# Side-chain swaps in a nanobody against a Thermoprotei antitoxin

The target is an antitoxin from a Thermoprotei archaeon.

Target sequence: MVHRFKWIVVDPNVCRGKPVFRGTRVLVSDILEMLASGMSIENVLEEYSQLTREIILEALAAELLKRKHRVIPLPA

Starting nanobody (VHH), numbered sequentially along the chain: DVQLQASGGGSVQAGGSLRLSCVASQNLSIFGVLGWYRQVPGSQRERVALITNKKLIYAGSVEGRFTISRDNAKNSIYLQMNNLKPEDSAVYYCRAFRGGSYWGQGTQVTVSS

Here is the predicted structure of the unmutated complex.
């Protein structure tokens, strides 16, 4: 099954081809790192006013799909 | 690529203070997450303090005693460590994250009882 992402794009001329959110220079990996560091979605939205909750949830969904839809226990 | 140079470590008695500095070779404002980690031999690096543009995050064991700060004009972050305890003894590493981790070389902190 091919999944299409609305907000995640790869352009070789933007951020050295690393995945970014469409229309921005915000790296998907940076958002994922902020969440992994203990920030809430709300905290991340305060850092990046050009993002929305929908956009951040797409980044989480993309990460989950890369792990082949396995259920991954989240740390407490 | 960014290069990070950590300094300010040393030996101090319990209850004392130290201030760590980390100087970057380029503008720190491009990094979404900056911080300090520490490592005792035989253990994994653990988060100590992180700073973003709007948030500070501390490990519970250091909250109230350590303060992270940044000075973008000097391309530097700092860790003020007060009321030091022997369990704070470790090599302290600064880290910058943008698309991956960039690590400083570490600075040794030794707290004697």
């Amino acid at each position: 099954m091919v999944h299409r992402f609305k907000w995640i794009v790869v352009d070789p001329n933007v951020c050295r081809g690393k995945p970014v959110f469409r229309g921005t220079r915000v790296l998907v990996s940076d958002i994922l790192e902020m969440l992994a560091s203990g920030m809430s979605i709300e905290n991340v939205l305060e850092e990046y006013s050009q993002l929305t909750r929908e956009i951040i949830l797409e980044a989480l969904a993309a990460e989950l799909l890369k792990r082949k839809h396995r259920v991954i226990p989240l740390p407490a | 690529d960014v290069q990070l140079q950590a300094s300010g470590g040393g030996s101090v008695q319990a209850g004392g203070s130290l201030r760590l500095s980390c100087v970057a070779s380029q503008n720190l404002s491009i990094f979404g997450v900056l911080g300090w980690y520490r490592q005792v031999p035989g253990s994994q690096r653990e988060r100590v303090a992180l700073i973003t543009n709007k948030k500070l995050i501390y490990a519970g064991s250091v909250e109230g005693r350590f303060t992270i700060s940044r000075d973008n004009a000097k391309n530097s972050i700092y860790l003020q460590m007060n009321n030091l305890k022997p369990e704070d003894s470790a090599v302290y590493y600064c880290r910058a994250f943008r698309g991956g981790s960039y690590w400083g070389q570490g600075t040794q902190v030794t707290v004697s009882s």

All structures and binding outcomes here are computed predictions, not measurements.

## Step 1: K55D

The first swap is K55D in CDR2, where the binder's lysine rests against target M39 and N43. It is predicted to hurt binding severely, and the starting design remains the current lead. No reliable binding pose emerges. A plausible cause is the change from positive to negative charge near the acidic target residues E46 and E47.

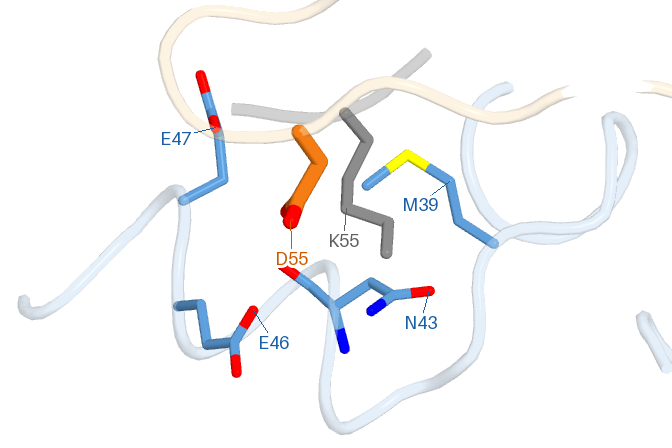
K55D with target M39, N43, E46 and E47, showing the old side chain in gray, the new one in orange and target residues in blue. Only one of the repeated predictions is pictured each time, with dashes for its possible hydrogen bonds; the description keeps to bonds found in a majority of the models.

## Step 2: L28I

L28I alters a CDR1 leucine that has no stable contact with the target. The modelled interaction is essentially unaffected, and the swap is not kept. Isoleucine makes no lasting contact either, which probably explains why the branching of this side chain matters little.

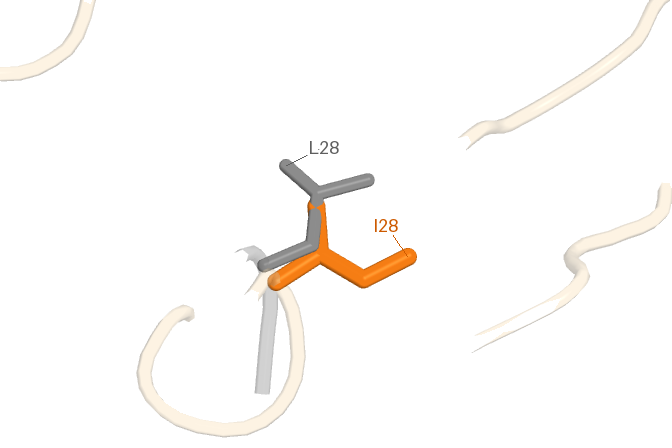
L28I, with no target residue near enough to be drawn.

## Step 3: G32K

G32K replaces a CDR1 glycine that grazes target M34 and Y48. Introduced into the binder, it gives a predicted affinity far below that of the current lead, so glycine stays. The variant cannot be placed on the target with confidence. There may be too little room for a long side chain, or the loop may need glycine's backbone freedom.

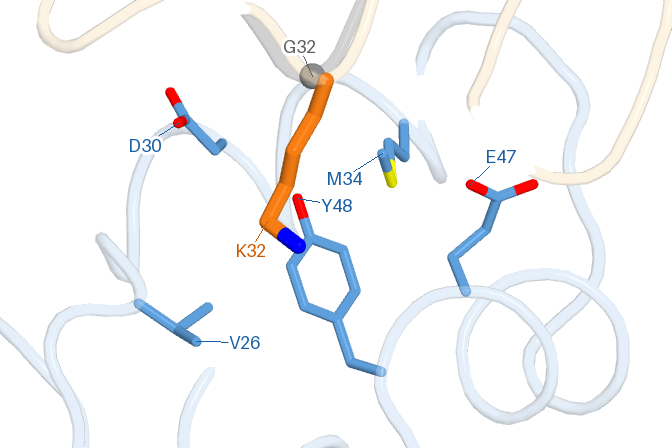
G32K laid onto the earlier design's pose, with target V26, D30, M34, E47 and Y48.

## Step 4: N53F

N53F changes a CDR2 asparagine whose backbone hydrogen-bonds to target E47. The computed verdict is improved binding, and this variant becomes the current lead. F53 keeps the backbone bond and adds packing against target Y48, while binder framework residue R47 gains contact with target S37. The benefit likely comes from pairing two aromatic rings without sacrificing the main-chain bond.

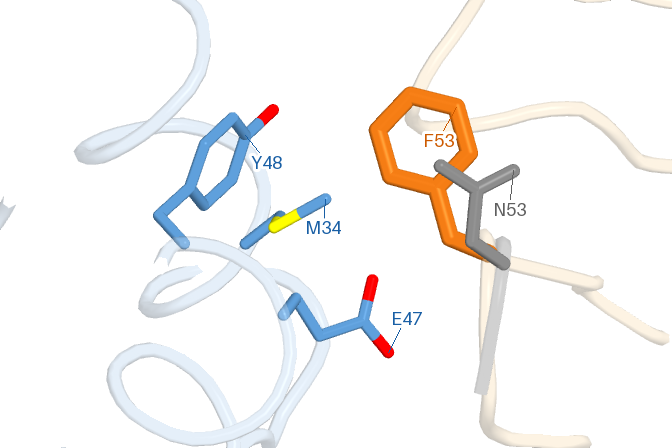
N53F with target M34, E47 and Y48.

## Step 5: R98N

R98N shortens a CDR3 arginine that lies against target L27. The swap is expected to hurt binding greatly relative to the N53F lead and is dropped. The binder adopts a different pose, in which N98 only brushes target G38. Arginine's long aliphatic stem may cover the leucine in a way that a short side chain cannot.

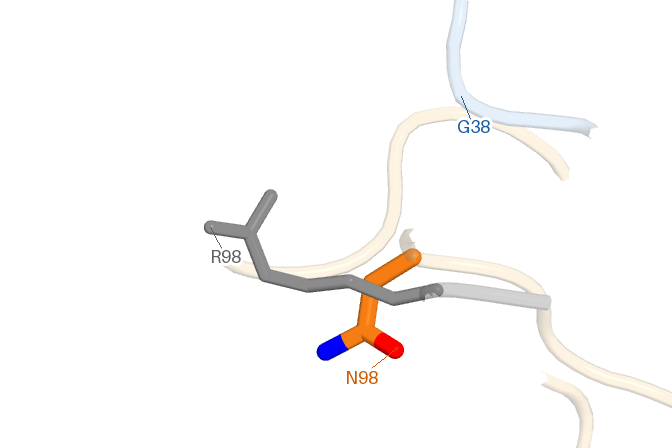
R98N with target G38, the old binder laid onto the new pose.

## Step 6: R95D

R95D reverses the charge of a CDR3 arginine that forms a salt bridge with target E33. The predicted interaction suffers badly, and the current lead stands. No dependable pose is found. Aspartate cannot pair with glutamate, so the swap probably turns an attraction into a repulsion.

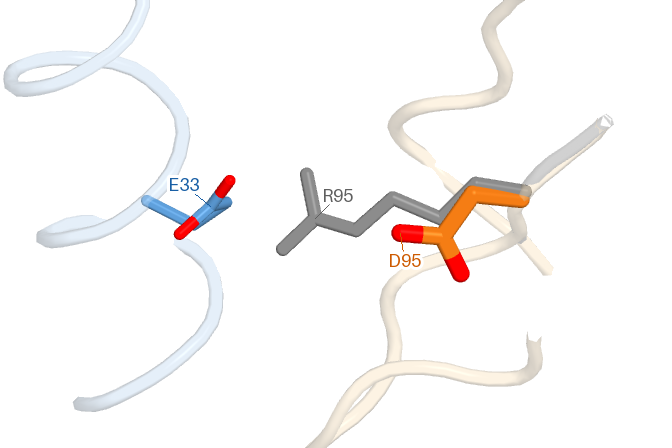
R95D laid onto the earlier design's pose, with target E33.

## Step 7: G99L

G99L adds a branched side chain to a CDR3 glycine whose backbone hydrogen-bonds to target K18 and D30. The resulting affinity is predicted to be heavily compromised, and the swap is discarded. The variant has no convincing placement. Those bonds require the main chain to approach the target closely, which a side chain may obstruct.

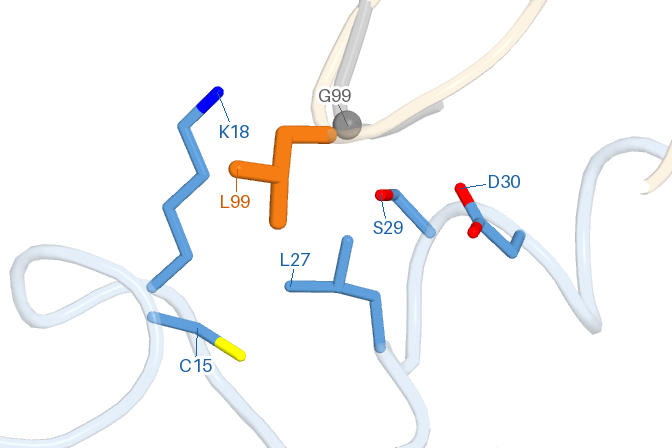
G99L laid onto the earlier design's pose, with target C15, K18, L27, S29 and D30.

## Step 8: L50F

L50F enlarges a CDR2 leucine that lightly touches target S37. The verdict is reduced predicted binding, so leucine is retained. F50 packs against target S37 and M39, but binder R47 loses its hydrogen bond to the backbone of target S37. The ring seems to gain its contacts at the expense of a more useful polar interaction.

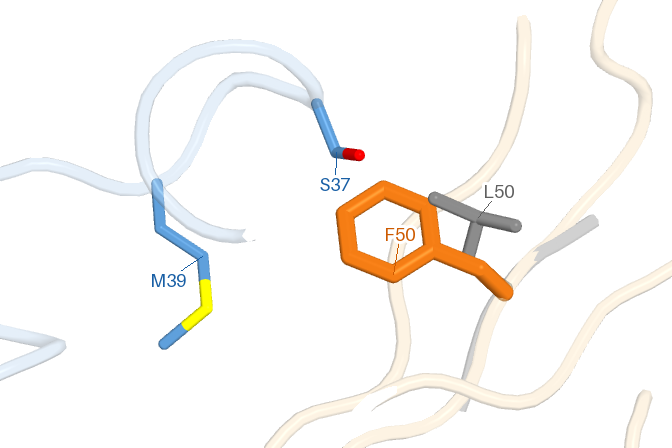
L50F with target S37 and M39.

## Step 9: T52K

T52K concerns a CDR2 threonine that sits against target M34 and M39 and hydrogen-bonds to target E47. It hurts modelled binding severely and is not carried forward. No trustworthy pose results, despite the nearby glutamate that might attract a lysine. Threonine offers both a methyl group and a hydroxyl in a small volume, and lysine is probably too long for that space.

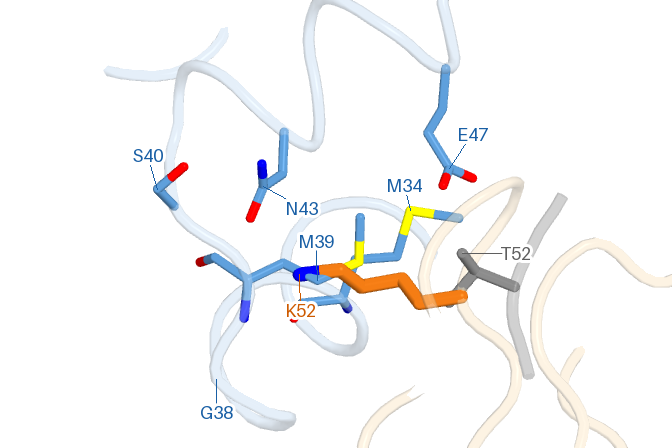
T52K laid onto the earlier design's pose, with target residues including M34, M39, N43 and E47.

## Step 10: F97N

F97N removes a CDR3 ring that lies across the target's helical residues S29, D30 and E33. The computed interaction suffers greatly, leaving the current lead in place. The variant's pose is uncertain. Although these target residues are polar, their carbon atoms offer a packing surface that a broad ring likely covers better than a small amide.

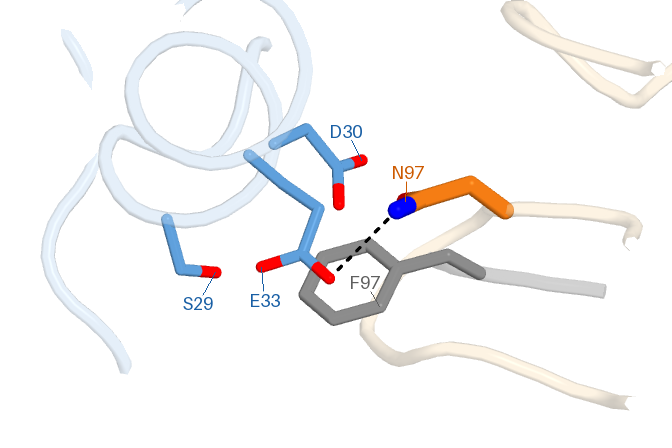
F97N with target S29, D30 and E33.

## Step 11: G99N

G99N puts a polar residue in place of the CDR3 glycine whose main chain bonds to target K18 and D30. It gives a sharply lower predicted affinity, and glycine is kept. The binder moves to another pose, where N99 has no persistent target contact. Since leucine and asparagine both fare poorly, the difficulty appears to be bulk or backbone geometry rather than polarity.

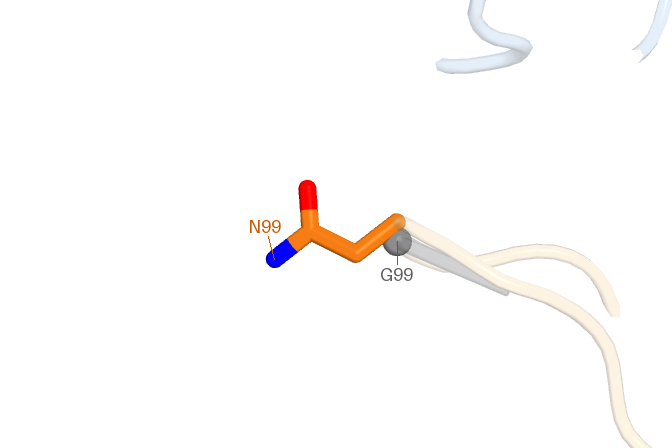
G99N, with the old binder laid onto the new pose and no target residue close enough to draw.

## Step 12: I57Q

I57Q changes a CDR2 isoleucine in marginal contact with target S37 and M39. The predicted verdict is roughly unchanged binding, and the current lead keeps isoleucine. Q57 skims the same residues along with target G38. Neither side chain engages the target closely in this background, which may be why the exchange has little effect.

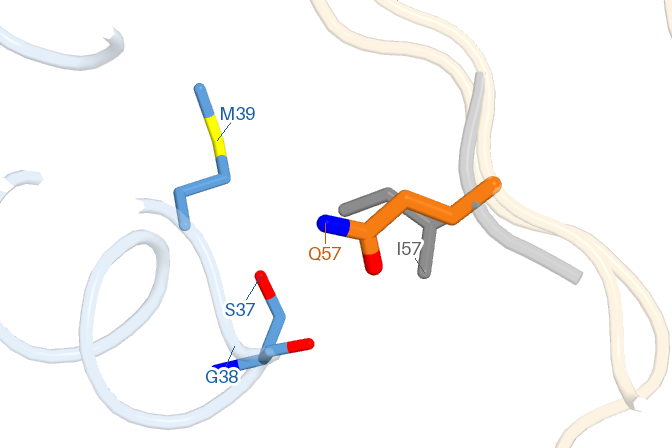
I57Q with target S37, G38 and M39.

## Step 13: R98A

R98A trims the CDR3 arginine that leans on target L27 down to a methyl group. It is predicted to do great harm to binding and is set aside. The pose changes, and A98 makes no consistent contact with the target. Together with R98N, this suggests that arginine's reach, and perhaps its charge, helps hold the binder's orientation.

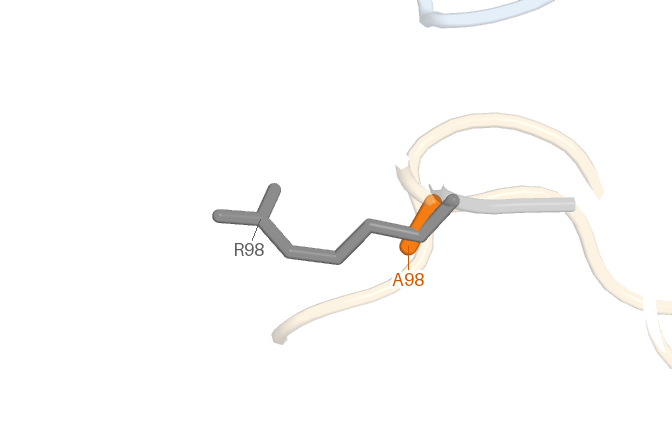
R98A, with the old binder laid onto the new pose and no target residue within drawing range.

## Step 14: G32R

G32R places arginine at the CDR1 glycine that just reaches target M34 and Y48. The modelled interaction suffers heavily, and the current lead is unchanged. As with lysine, no well-defined pose appears. Both replacements are long and positively charged, so the effects of size, charge and lost backbone flexibility cannot be separated.

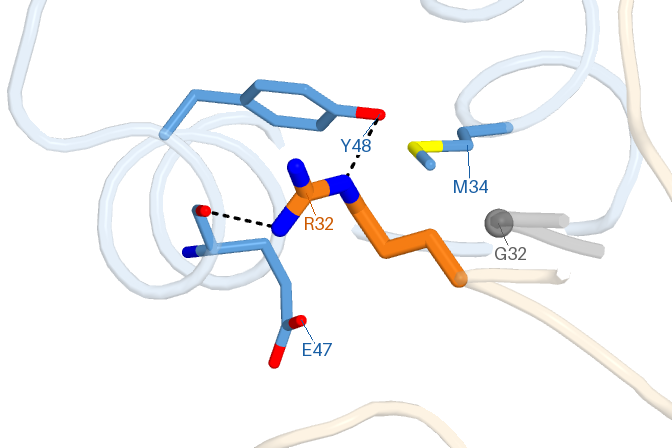
G32R with target M34, E47 and Y48.

## Step 15: V33I

V33I adds one carbon to a CDR1 valine that packs against target E33 and M34. Introduced into the binder, it improves the predicted affinity, making N53F+V33I the current lead. I33 keeps those contacts and extends to target D30, while binder I57 now settles against target M39. The slightly larger side chain probably fills spare room along the helix while preserving valine's β-branched shape.

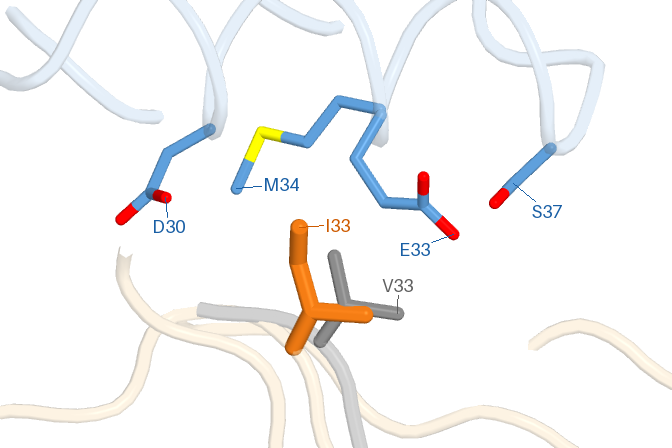
V33I with target D30, E33, M34 and S37.

## Step 16: K54A

K54A truncates a CDR2 lysine that lies along target E46 and E47, hydrogen-bonds to the E46 backbone, and bonds to E47 through its own backbone. The verdict is greatly reduced predicted binding, so lysine stays. A54 retains the backbone bond and packing with target E47 but loses E46. Binder T52 also loses its packing with target M34, as does binder I57 with target M39. The lysine side chain thus appears to help seat the whole loop.

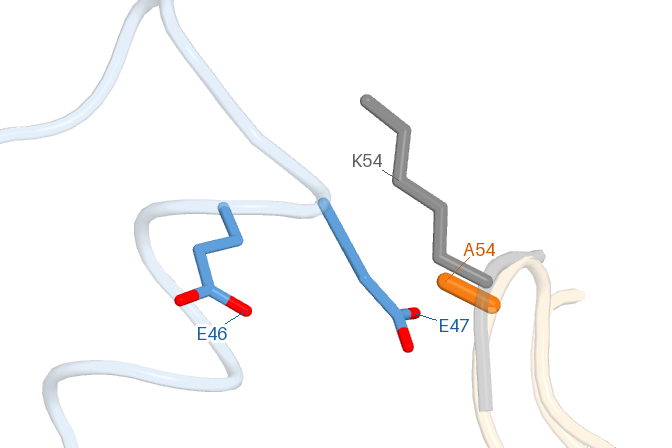
K54A with target E46 and E47.

## Step 17: K55Y

K55Y brings an aromatic ring to a CDR2 position where lysine now rests on target N43. It is expected to hurt binding severely and is not adopted. The complex has no reliable pose. With aspartate and tyrosine both poorly tolerated, the position likely favors a flexible, positive side chain near target E42, E46 and E47.

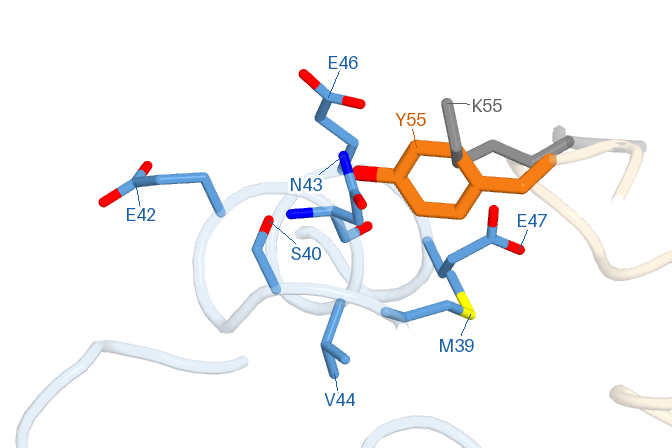
K55Y laid onto the earlier design's pose, with target residues including M39, E42, N43, E46 and E47.

## Step 18: I57H

I57H replaces the CDR2 isoleucine that packs against target M39 in the current lead. The predicted interaction suffers, and isoleucine is retained. H57 still meets target M39, and target E47 gains packing from binder T52 and a hydrogen bond from the backbone of binder K55. Binder I33, however, loses contact with target D30. These mixed changes do not clearly explain the decline, and the earlier tolerance of glutamine cautions against blaming polarity alone.

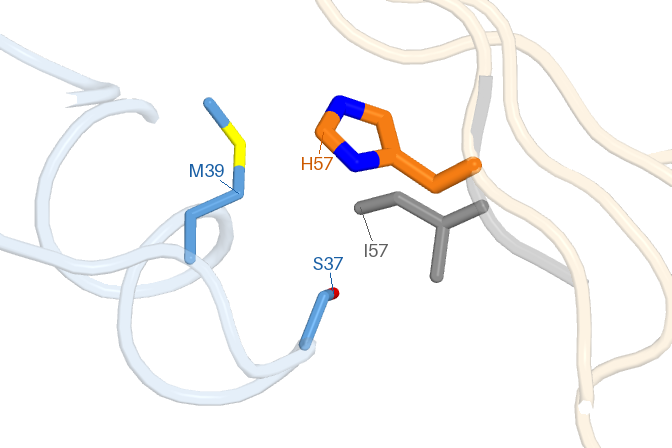
I57H with target S37 and M39.

## Step 19: G99L

G99L, now in the N53F+V33I background, replaces the CDR3 glycine that still bonds through its backbone to target K18 and D30. The computed affinity is again severely compromised, and the swap is dropped. The binder takes a different pose, with no stable target contact from L99. The gains in CDR1 and CDR2 apparently cannot offset a disturbance to this close main-chain approach.

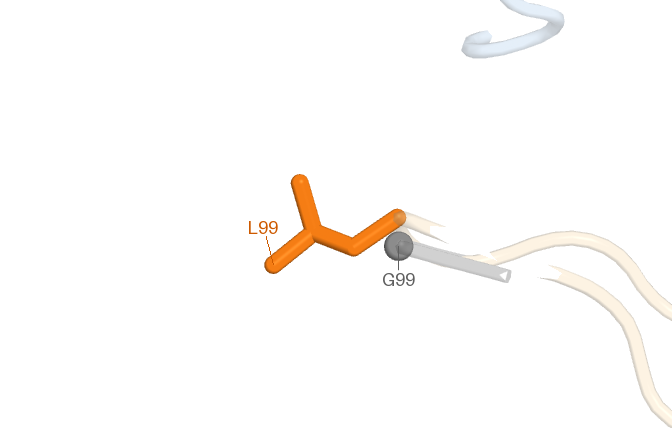
G99L, with the old binder laid onto the new pose and no target residue near enough to show.

## The final design: N53F+V33I

The best design overall is N53F+V33I. It is predicted to bind far better than the starting nanobody, although its interface is modelled with only moderate confidence.

Final sequence: DVQLQASGGGSVQAGGSLRLSCVASQNLSIFGILGWYRQVPGSQRERVALITFKKLIYAGSVEGRFTISRDNAKNSIYLQMNNLKPEDSAVYYCRAFRGGSYWGQGTQVTVSS

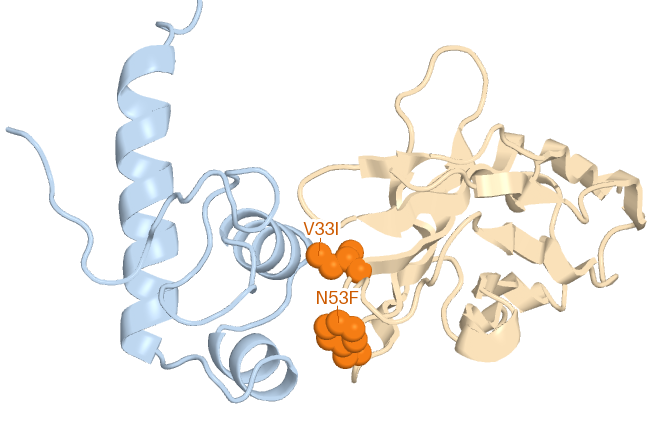
The whole final complex, with the target in pale blue, the binder in pale orange and the N53F+V33I side chains as orange spheres.

## What this target wants from a binder

Along the target surface from L27 to M34, the predictions favor a CDR3 with a positive R95 to pair with target E33, an aromatic F97 across the helix, and a long R98 against target L27. Binder position 99 is best left as glycine, whose backbone bonds to target K18 and D30. In CDR1, they favor glycine at position 32 and isoleucine over valine at 33.

Around target M39 to Y48, the predictions favor a CDR2 with a compact, hydrogen-bonding T52, an aromatic F53 against target Y48, and lysines at 54 and 55 beside the target's glutamates. Binder I57 covers target M39, although glutamine does about as well before V33I is added. In the modelled framework, binder D1 forms a salt bridge with target R16 and binder R47 bonds to the backbone of target S37, but no swap tests either directly.

The predictions argue against acidic residues at binder positions 55 and 95, tyrosine at 55, shorter side chains at 54, 97 and 98, and added bulk at 32, 52 and 99. Phenylalanine at 50 and histidine at 57 carry smaller penalties. Both favored swaps add nonpolar packing while preserving the contacts that the position already makes.